Engineer: The starting design is a 65-residue helical minibinder against an acyl carrier protein from Streptomycetaceae. How does it sit?

Target: MTDTDHEALIRLVCQVVRLMAPQQPRAVRPADRLVGDLGFHSLALVEMSFTLEGLFSLDEMAMEDARRIVRVQDIADLVREAIEEGAGQMPSDDDLSDLAERYGTVWEPVS

Starting binder: MSEEDRRGLRRIDAGFYFFNVYVEEKLEEEGEISEEDLEEIIREYEELRRMARETLEEIARKQRQ

This is the structural model for those sequences.
Amino acid sequence: MTDTDHEALIRLVCQVVRLMAPQQPRAVRPADRLVGDLGFHSLALVEMSFTLEGLFSLDEMAMEDARRIVRVQDIADLVREAIEEGAGQMPSDDDLSDLAERYGTVWEPVS
Amino acid sequence: MSEEDRRGLRRIDAGFYFFNVYVEEKLEEEGEISEEDLEEIIREYEELRRMARETLEEIARKQRQ
Repeated sequence: MTDTDHEALIRLVCQVVRLMAPQQPRAVRPADRLVGDLGFHSLALVEMSFTLEGLFSLDEMAMEDARRIVRVQDIADLVREAIEEGAGQMPSDDDLSDLAERYGTVWEPVS
Repeated sequence: MSEEDRRGLRRIDAGFYFFNVYVEEKLEEEGEISEEDLEEIIREYEELRRMARETLEEIARKQRQ
């Protein structure tokens, strides 16, 4: 994965996490802590993990090999590694629109 | 074991994993835990227990059919 693709992935992950964050923050940054900064409870993290699995088509083995996930960057690292190993893929625009609709909004593409 | 049953068990496993993440973050953030923090942690655990029970009851119901 090129550096440009990596940066785009990080931005995508931040926007997806923003949709699911309980406090609906205006922005999510890679350094934000899921619990301490974004307010996720344990069951919200479970629901997000399964949503991400479906969104990025993650292999179950990739999810089991996850490092300790504390920050948004940790999610981005997990997804990047899965895609690089062929155990996941980028979502389509339709996938992202469907996700945004579930959270009552419209997906705004990131350039 | 069906794929649906296995997915339910994975959900329970993820629940315990993220409960530990939640508790560790609260401990690091606070330094000292208040009684209110303890009650919040217990409520999180009770929600996890409820989710696990519902999952296991669903599996048991399907086995009786």

Analyst: Every structure and outcome here is computed, not measured. The binder's first helix lays A14 and F18 against the target's hydrophobic surface around L45 and V46. Binder R7, R10 and R11 pair with target E53, E60 and E47, and binder E25 with target R33. From the second helix, E44 hydrogen-bonds to target S42. This design is our initial reference.

Engineer: Is changing the binder by F18P with E44K a predicted upgrade?

Analyst: No, a large downgrade, with no reliable pose. Proline removes the ring covering target L45 and V46 and probably distorts the helix, while lysine cannot accept hydrogen bonds as E44 does. Either could be responsible.

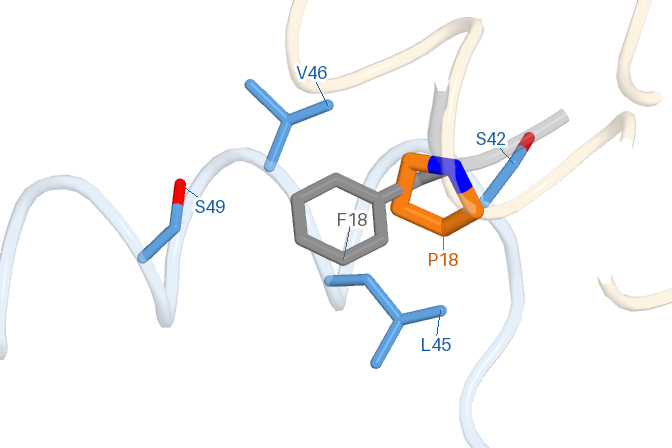
F18P overlaid on the earlier pose near target L45 and V46, with the old side chain gray, the new orange and target residues blue. Dashes in these pictures mark polar contacts in a single prediction; only those that persist from model to model count as bonds in the text.

Engineer: True or false: A14I with E25I changes predicted binding very little.

Analyst: False; it deteriorates sharply, and the placement becomes uncertain. I25 cannot form the salt bridge to target R33, and branched I14 may fit awkwardly where alanine meets target V46.

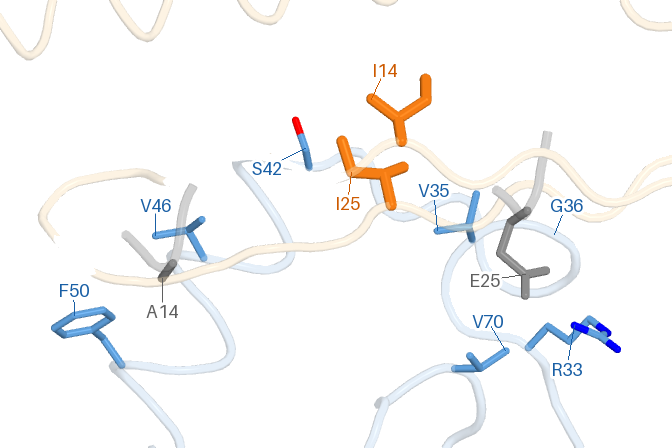
E25I and A14I overlaid on the earlier pose near target R33, V35 and V46.

Engineer: Is predicted binding better after V21F with E44Q, or not?

Analyst: Better, yes. V21 only grazes the target, whereas F21 reaches its V35, L45, I69 and V70, plausibly filling a hydrophobic hollow. Q44 keeps the hydrogen bonds to target S42. Both changes enter the reference.

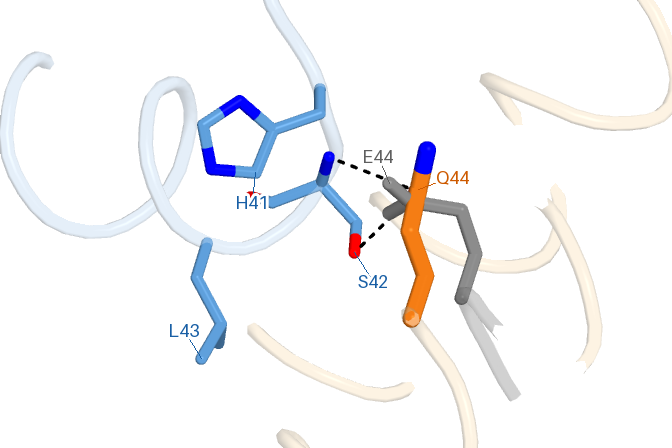
E44Q beside target H41, S42 and L43.

Engineer: Is the A14Y, F21Q variant expected to bind less or more avidly than the reference?

Analyst: Much less avidly. Y14 reaches target S49, F50 and M63, but polar Q21 trades the ring's packing for a hydrogen bond to the target's I69 backbone, probably a poor exchange.

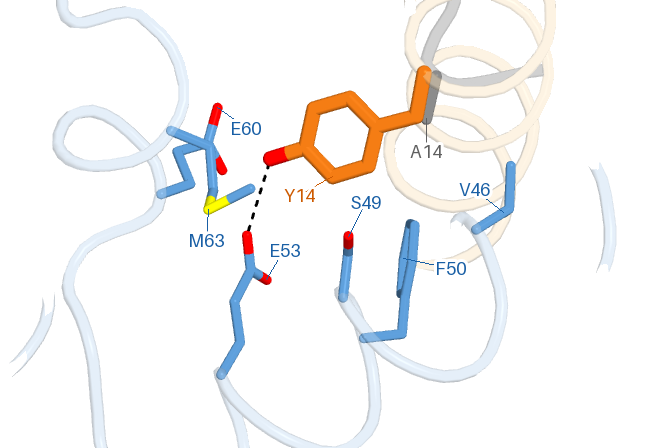
A14Y near target S49, F50 and M63.

Engineer: Are A14L, F18Y and M51L together an upgrade?

Analyst: No, more of a sidegrade in the predictions, so the reference stays. L14 adds packing against target F50 and M63, Y18 hydrogen-bonds to target S49, and position 51 remains peripheral. The added contacts bring no net gain.

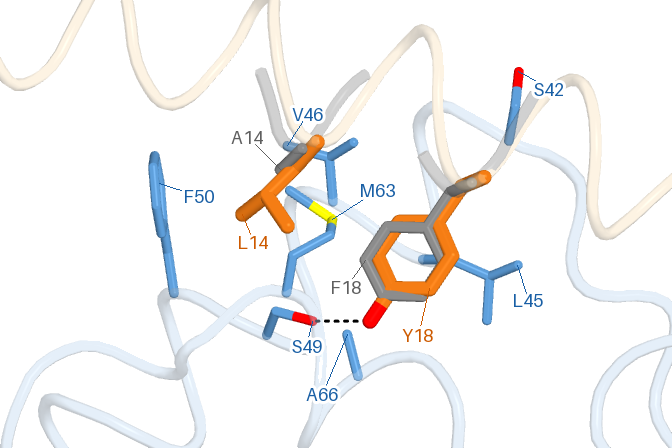
F18Y and A14L near target V46, S49, F50 and M63.

Engineer: True or false: Y22H with Q44L leaves predicted binding much the same.

Analyst: False; it falls steeply, with no dependable pose. Histidine offers less surface than Y22 for target V35 and H41, and leucine's side chain cannot hydrogen-bond to target S42.

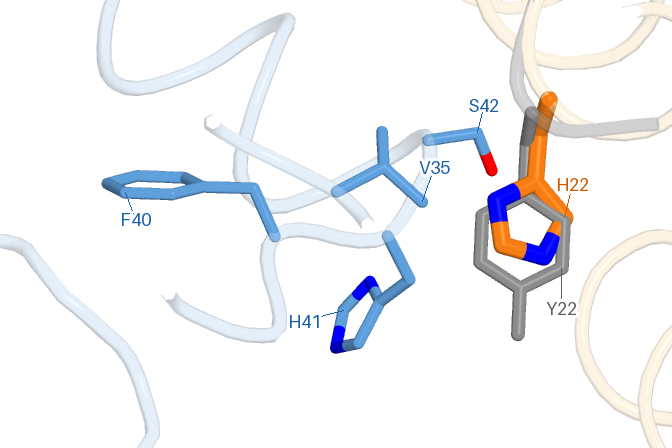
Y22H beside target V35 and H41.

Engineer: Is binding better after A14L with F19L, or not?

Analyst: Better, the models say, and both are carried forward. Position 14 shifts from target V46 to F50 and M63, nonpolar partners that suit leucine. Position 19 only brushes target S42 either way. Since L14 also appears in the sidegrade, its accompanying changes seem to matter.

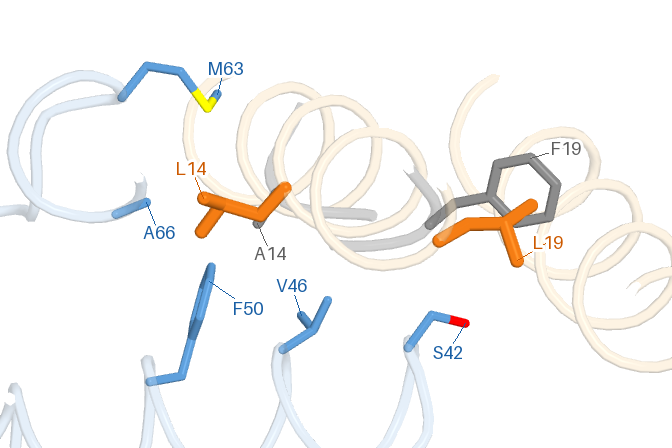
A14L and F19L near target S42, F50 and M63.

Engineer: Does the L14I, G15K, R43E variant bind less or more avidly?

Analyst: Far less avidly by prediction, without a settled pose. Isoleucine may not reproduce leucine's fit against target F50 and M63. Lysine may crowd the spot where G15 skims target S42 and V46, and E43 reverses a charge near target H41.

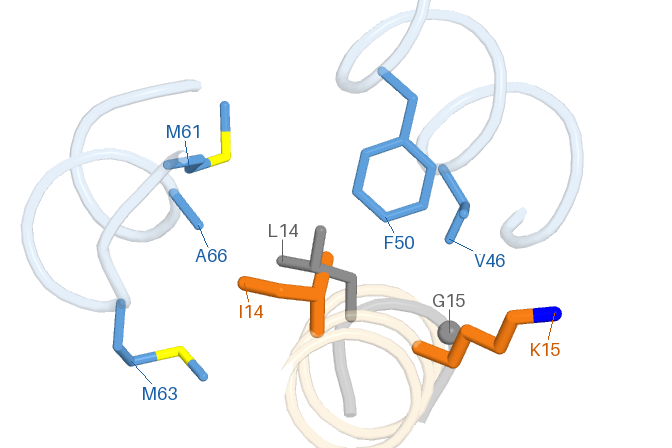
L14I and G15K near target V46, F50 and M63.

Engineer: Is L14Q with Y22R an upgrade?

Analyst: No, a large predicted downgrade. The binder sits differently, and neither new residue holds a consistent target contact. Putting polar groups at two packing positions probably undermines the original fit.

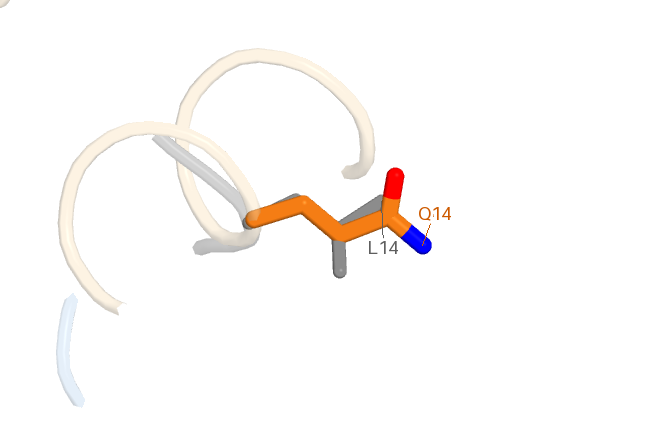
L14Q with the old binder overlaid on the new pose and no target residue close enough to draw.

Engineer: True or false: L19E, F21M and E47Y together hardly alter predicted binding.

Analyst: False; it deteriorates badly. E19 gains a hydrogen bond to target S42, and binder position 47 still rests on target L43. But flexible M21 only skims target V35 and L45, suggesting it cannot replace the ring.

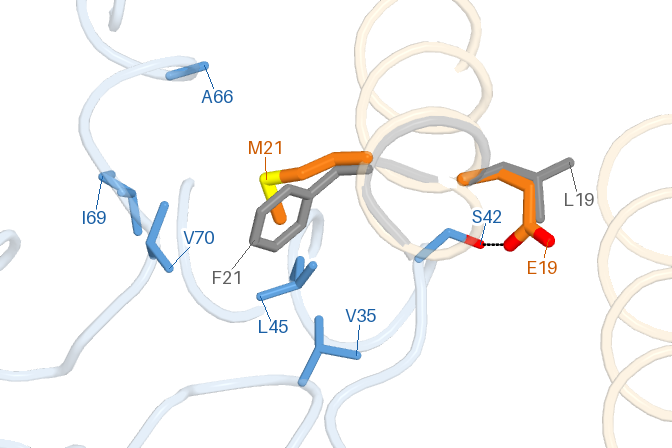
F21M and L19E near target V35, S42 and L45.

Engineer: Is predicted binding better after L19N with E25V, or not?

Analyst: It's far worse, with no trustworthy pose. Valine forfeits the salt bridge to target R33, as isoleucine does earlier. Asparagine also favors helices less than leucine, so the cause is unresolved.

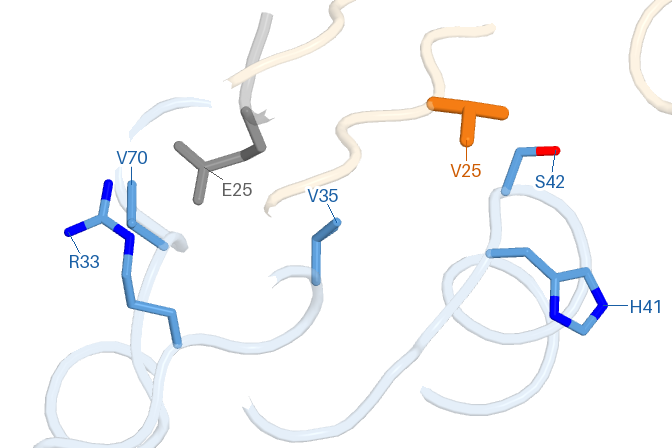
E25V overlaid on the earlier pose near target R33 and V35.

Engineer: Should the D13E, L14F, E29T variant bind less or more avidly?

Analyst: More avidly, as modelled, and it becomes the reference. Longer E13 now packs against target M63, F14 leaves target F50 to cover M61, M63 and A66, and T29 meets target R33. Methionines suit an aromatic ring, though the three changes share the credit.

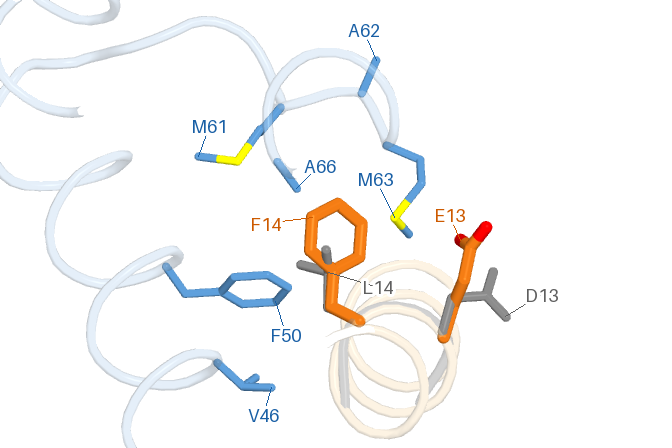
L14F and D13E near target M61, M63 and A66.

Engineer: Is E13W with Y22W an upgrade?

Analyst: No, a predicted downgrade. Position 13 still meets target M63, and position 22 target V35 and H41. The bigger rings find no new partners, and the contacts leave the decline unexplained.

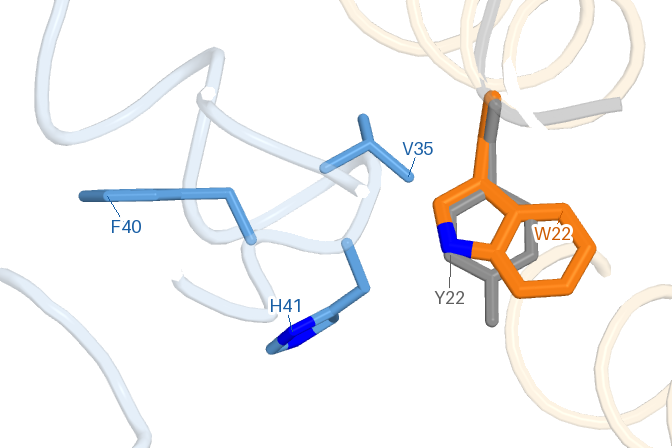
Y22W beside target V35, F40 and H41.

Engineer: True or false: Y17N, F18Y and Q44N together make little difference to predicted binding.

Analyst: False; it drops heavily. Y18 and N44 gain hydrogen bonds, but N17 gives up tyrosine's packing on target M63 and A66, keeping only R67. Polar contacts apparently do not repay that lost coverage.

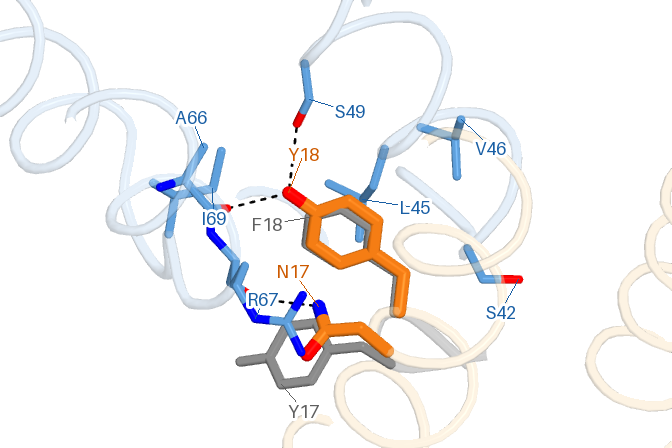
F18Y and Y17N near target S49, A66 and R67.

Engineer: Is binding better after R11H with E28R, or not?

Analyst: It's predicted to be worse. H11 keeps the packing on target V46 and F50 but loses the salt bridge to target E47. R28 puts positive charge beside target R33, probably a further penalty.

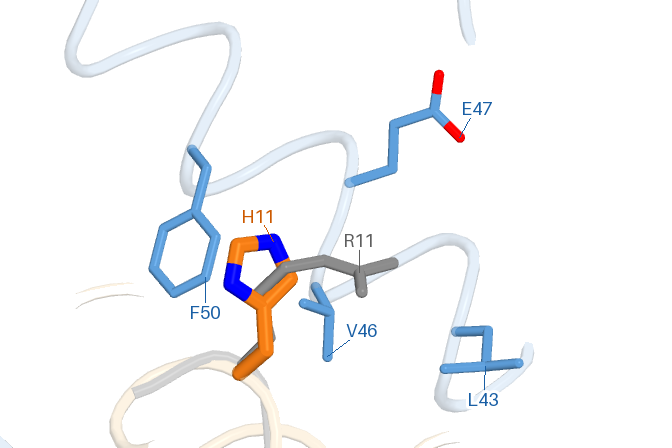
R11H near target V46, E47 and F50.

Engineer: Is the R7L, E13Y, F21V variant predicted to bind less or more avidly?

Analyst: Much less avidly. L7 largely loses arginine's packing on target F50, and Y13 still meets target M63. V21 makes no lasting contact, seemingly too short to reach target V35, L45 and V70.

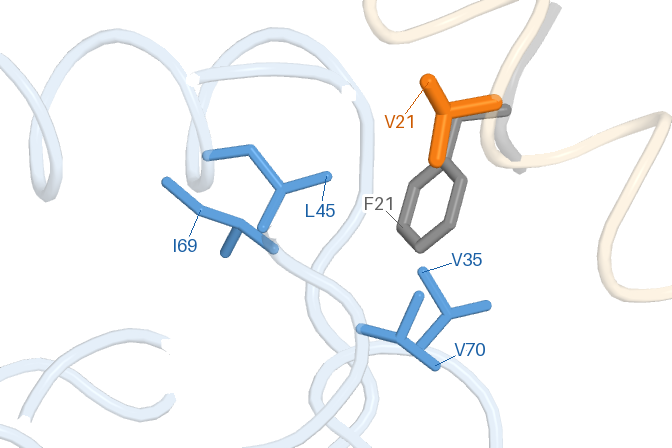
F21V near target V35, L45 and V70.

Engineer: Is R11D with F21Q an upgrade?

Analyst: No, a severe downgrade in the models. D11 loses target F50 and the salt bridge to target E47, whose charge it now shares. Q21 merely brushes target V70.

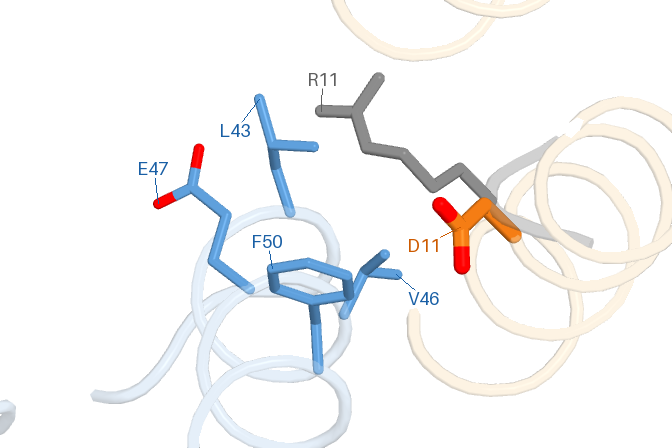
R11D near target V46, E47 and F50.

Engineer: True or false: E13F with F21I changes predicted binding very little.

Analyst: False; it deteriorates greatly. F13 keeps target M63, but I21 loses target V35, L45 and V70 and only grazes A66 and R67. Being hydrophobic seems insufficient here without the ring's reach and shape.

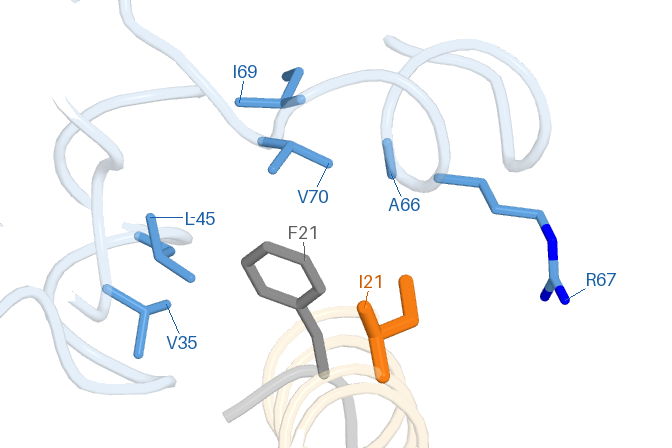
F21I near target V35, L45, A66 and V70.

Engineer: Is predicted binding better after R11M with G15A, or not?

Analyst: It's worse. Methionine preserves arginine's packing on target V46 and F50 but cannot pair with target E47, which suggests the charge matters. A15 makes only slight contact, though it could contribute.

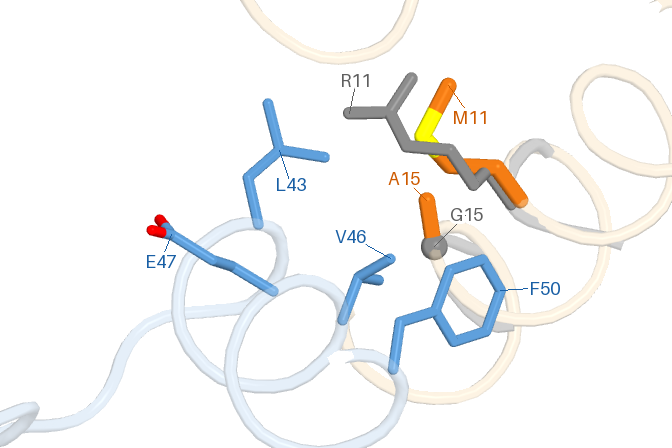
R11M and G15A near target L43, V46, E47 and F50.

Engineer: Which design comes out best overall?

Analyst: The reference carrying D13E, A14F, F19L, V21F, E29T and E44Q. It is predicted to bind far better than the start, with a confidently modelled interface.

Final binder: MSEEDRRGLRRIEFGFYFLNFYVEEKLETEGEISEEDLEEIIRQYEELRRMARETLEEIARKQRQ

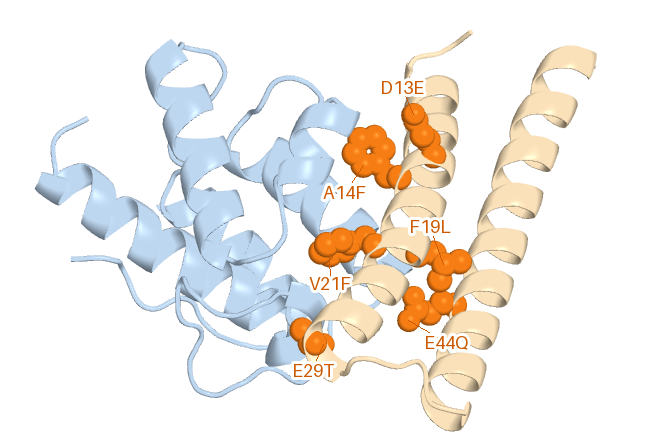
The final complex, with the target pale blue, the binder pale orange and side chains that differ from the start as orange spheres.

Engineer: What does this target want from a binder?

Analyst: The predictions favor an aromatic stripe along the first helix: F14 and Y17 over target M63 and A66, F18 over L45 and V46, F21 against V35, L45 and V70, and Y22 by H41. Around it they favor complementary charges, with binder R10, R11 and E25 facing target E53, E47 and R33. Position 44 suits a hydrogen-bonding side chain, such as glutamine, for target S42.

They disfavor replacing F21 with smaller or polar residues, isoleucine or glutamine at 14, proline within the helix, and losing the charge at 11 or 25. Extra bulk or hydrogen bonds do not reliably help. Because every step combines changes, these preferences for single positions remain inferences.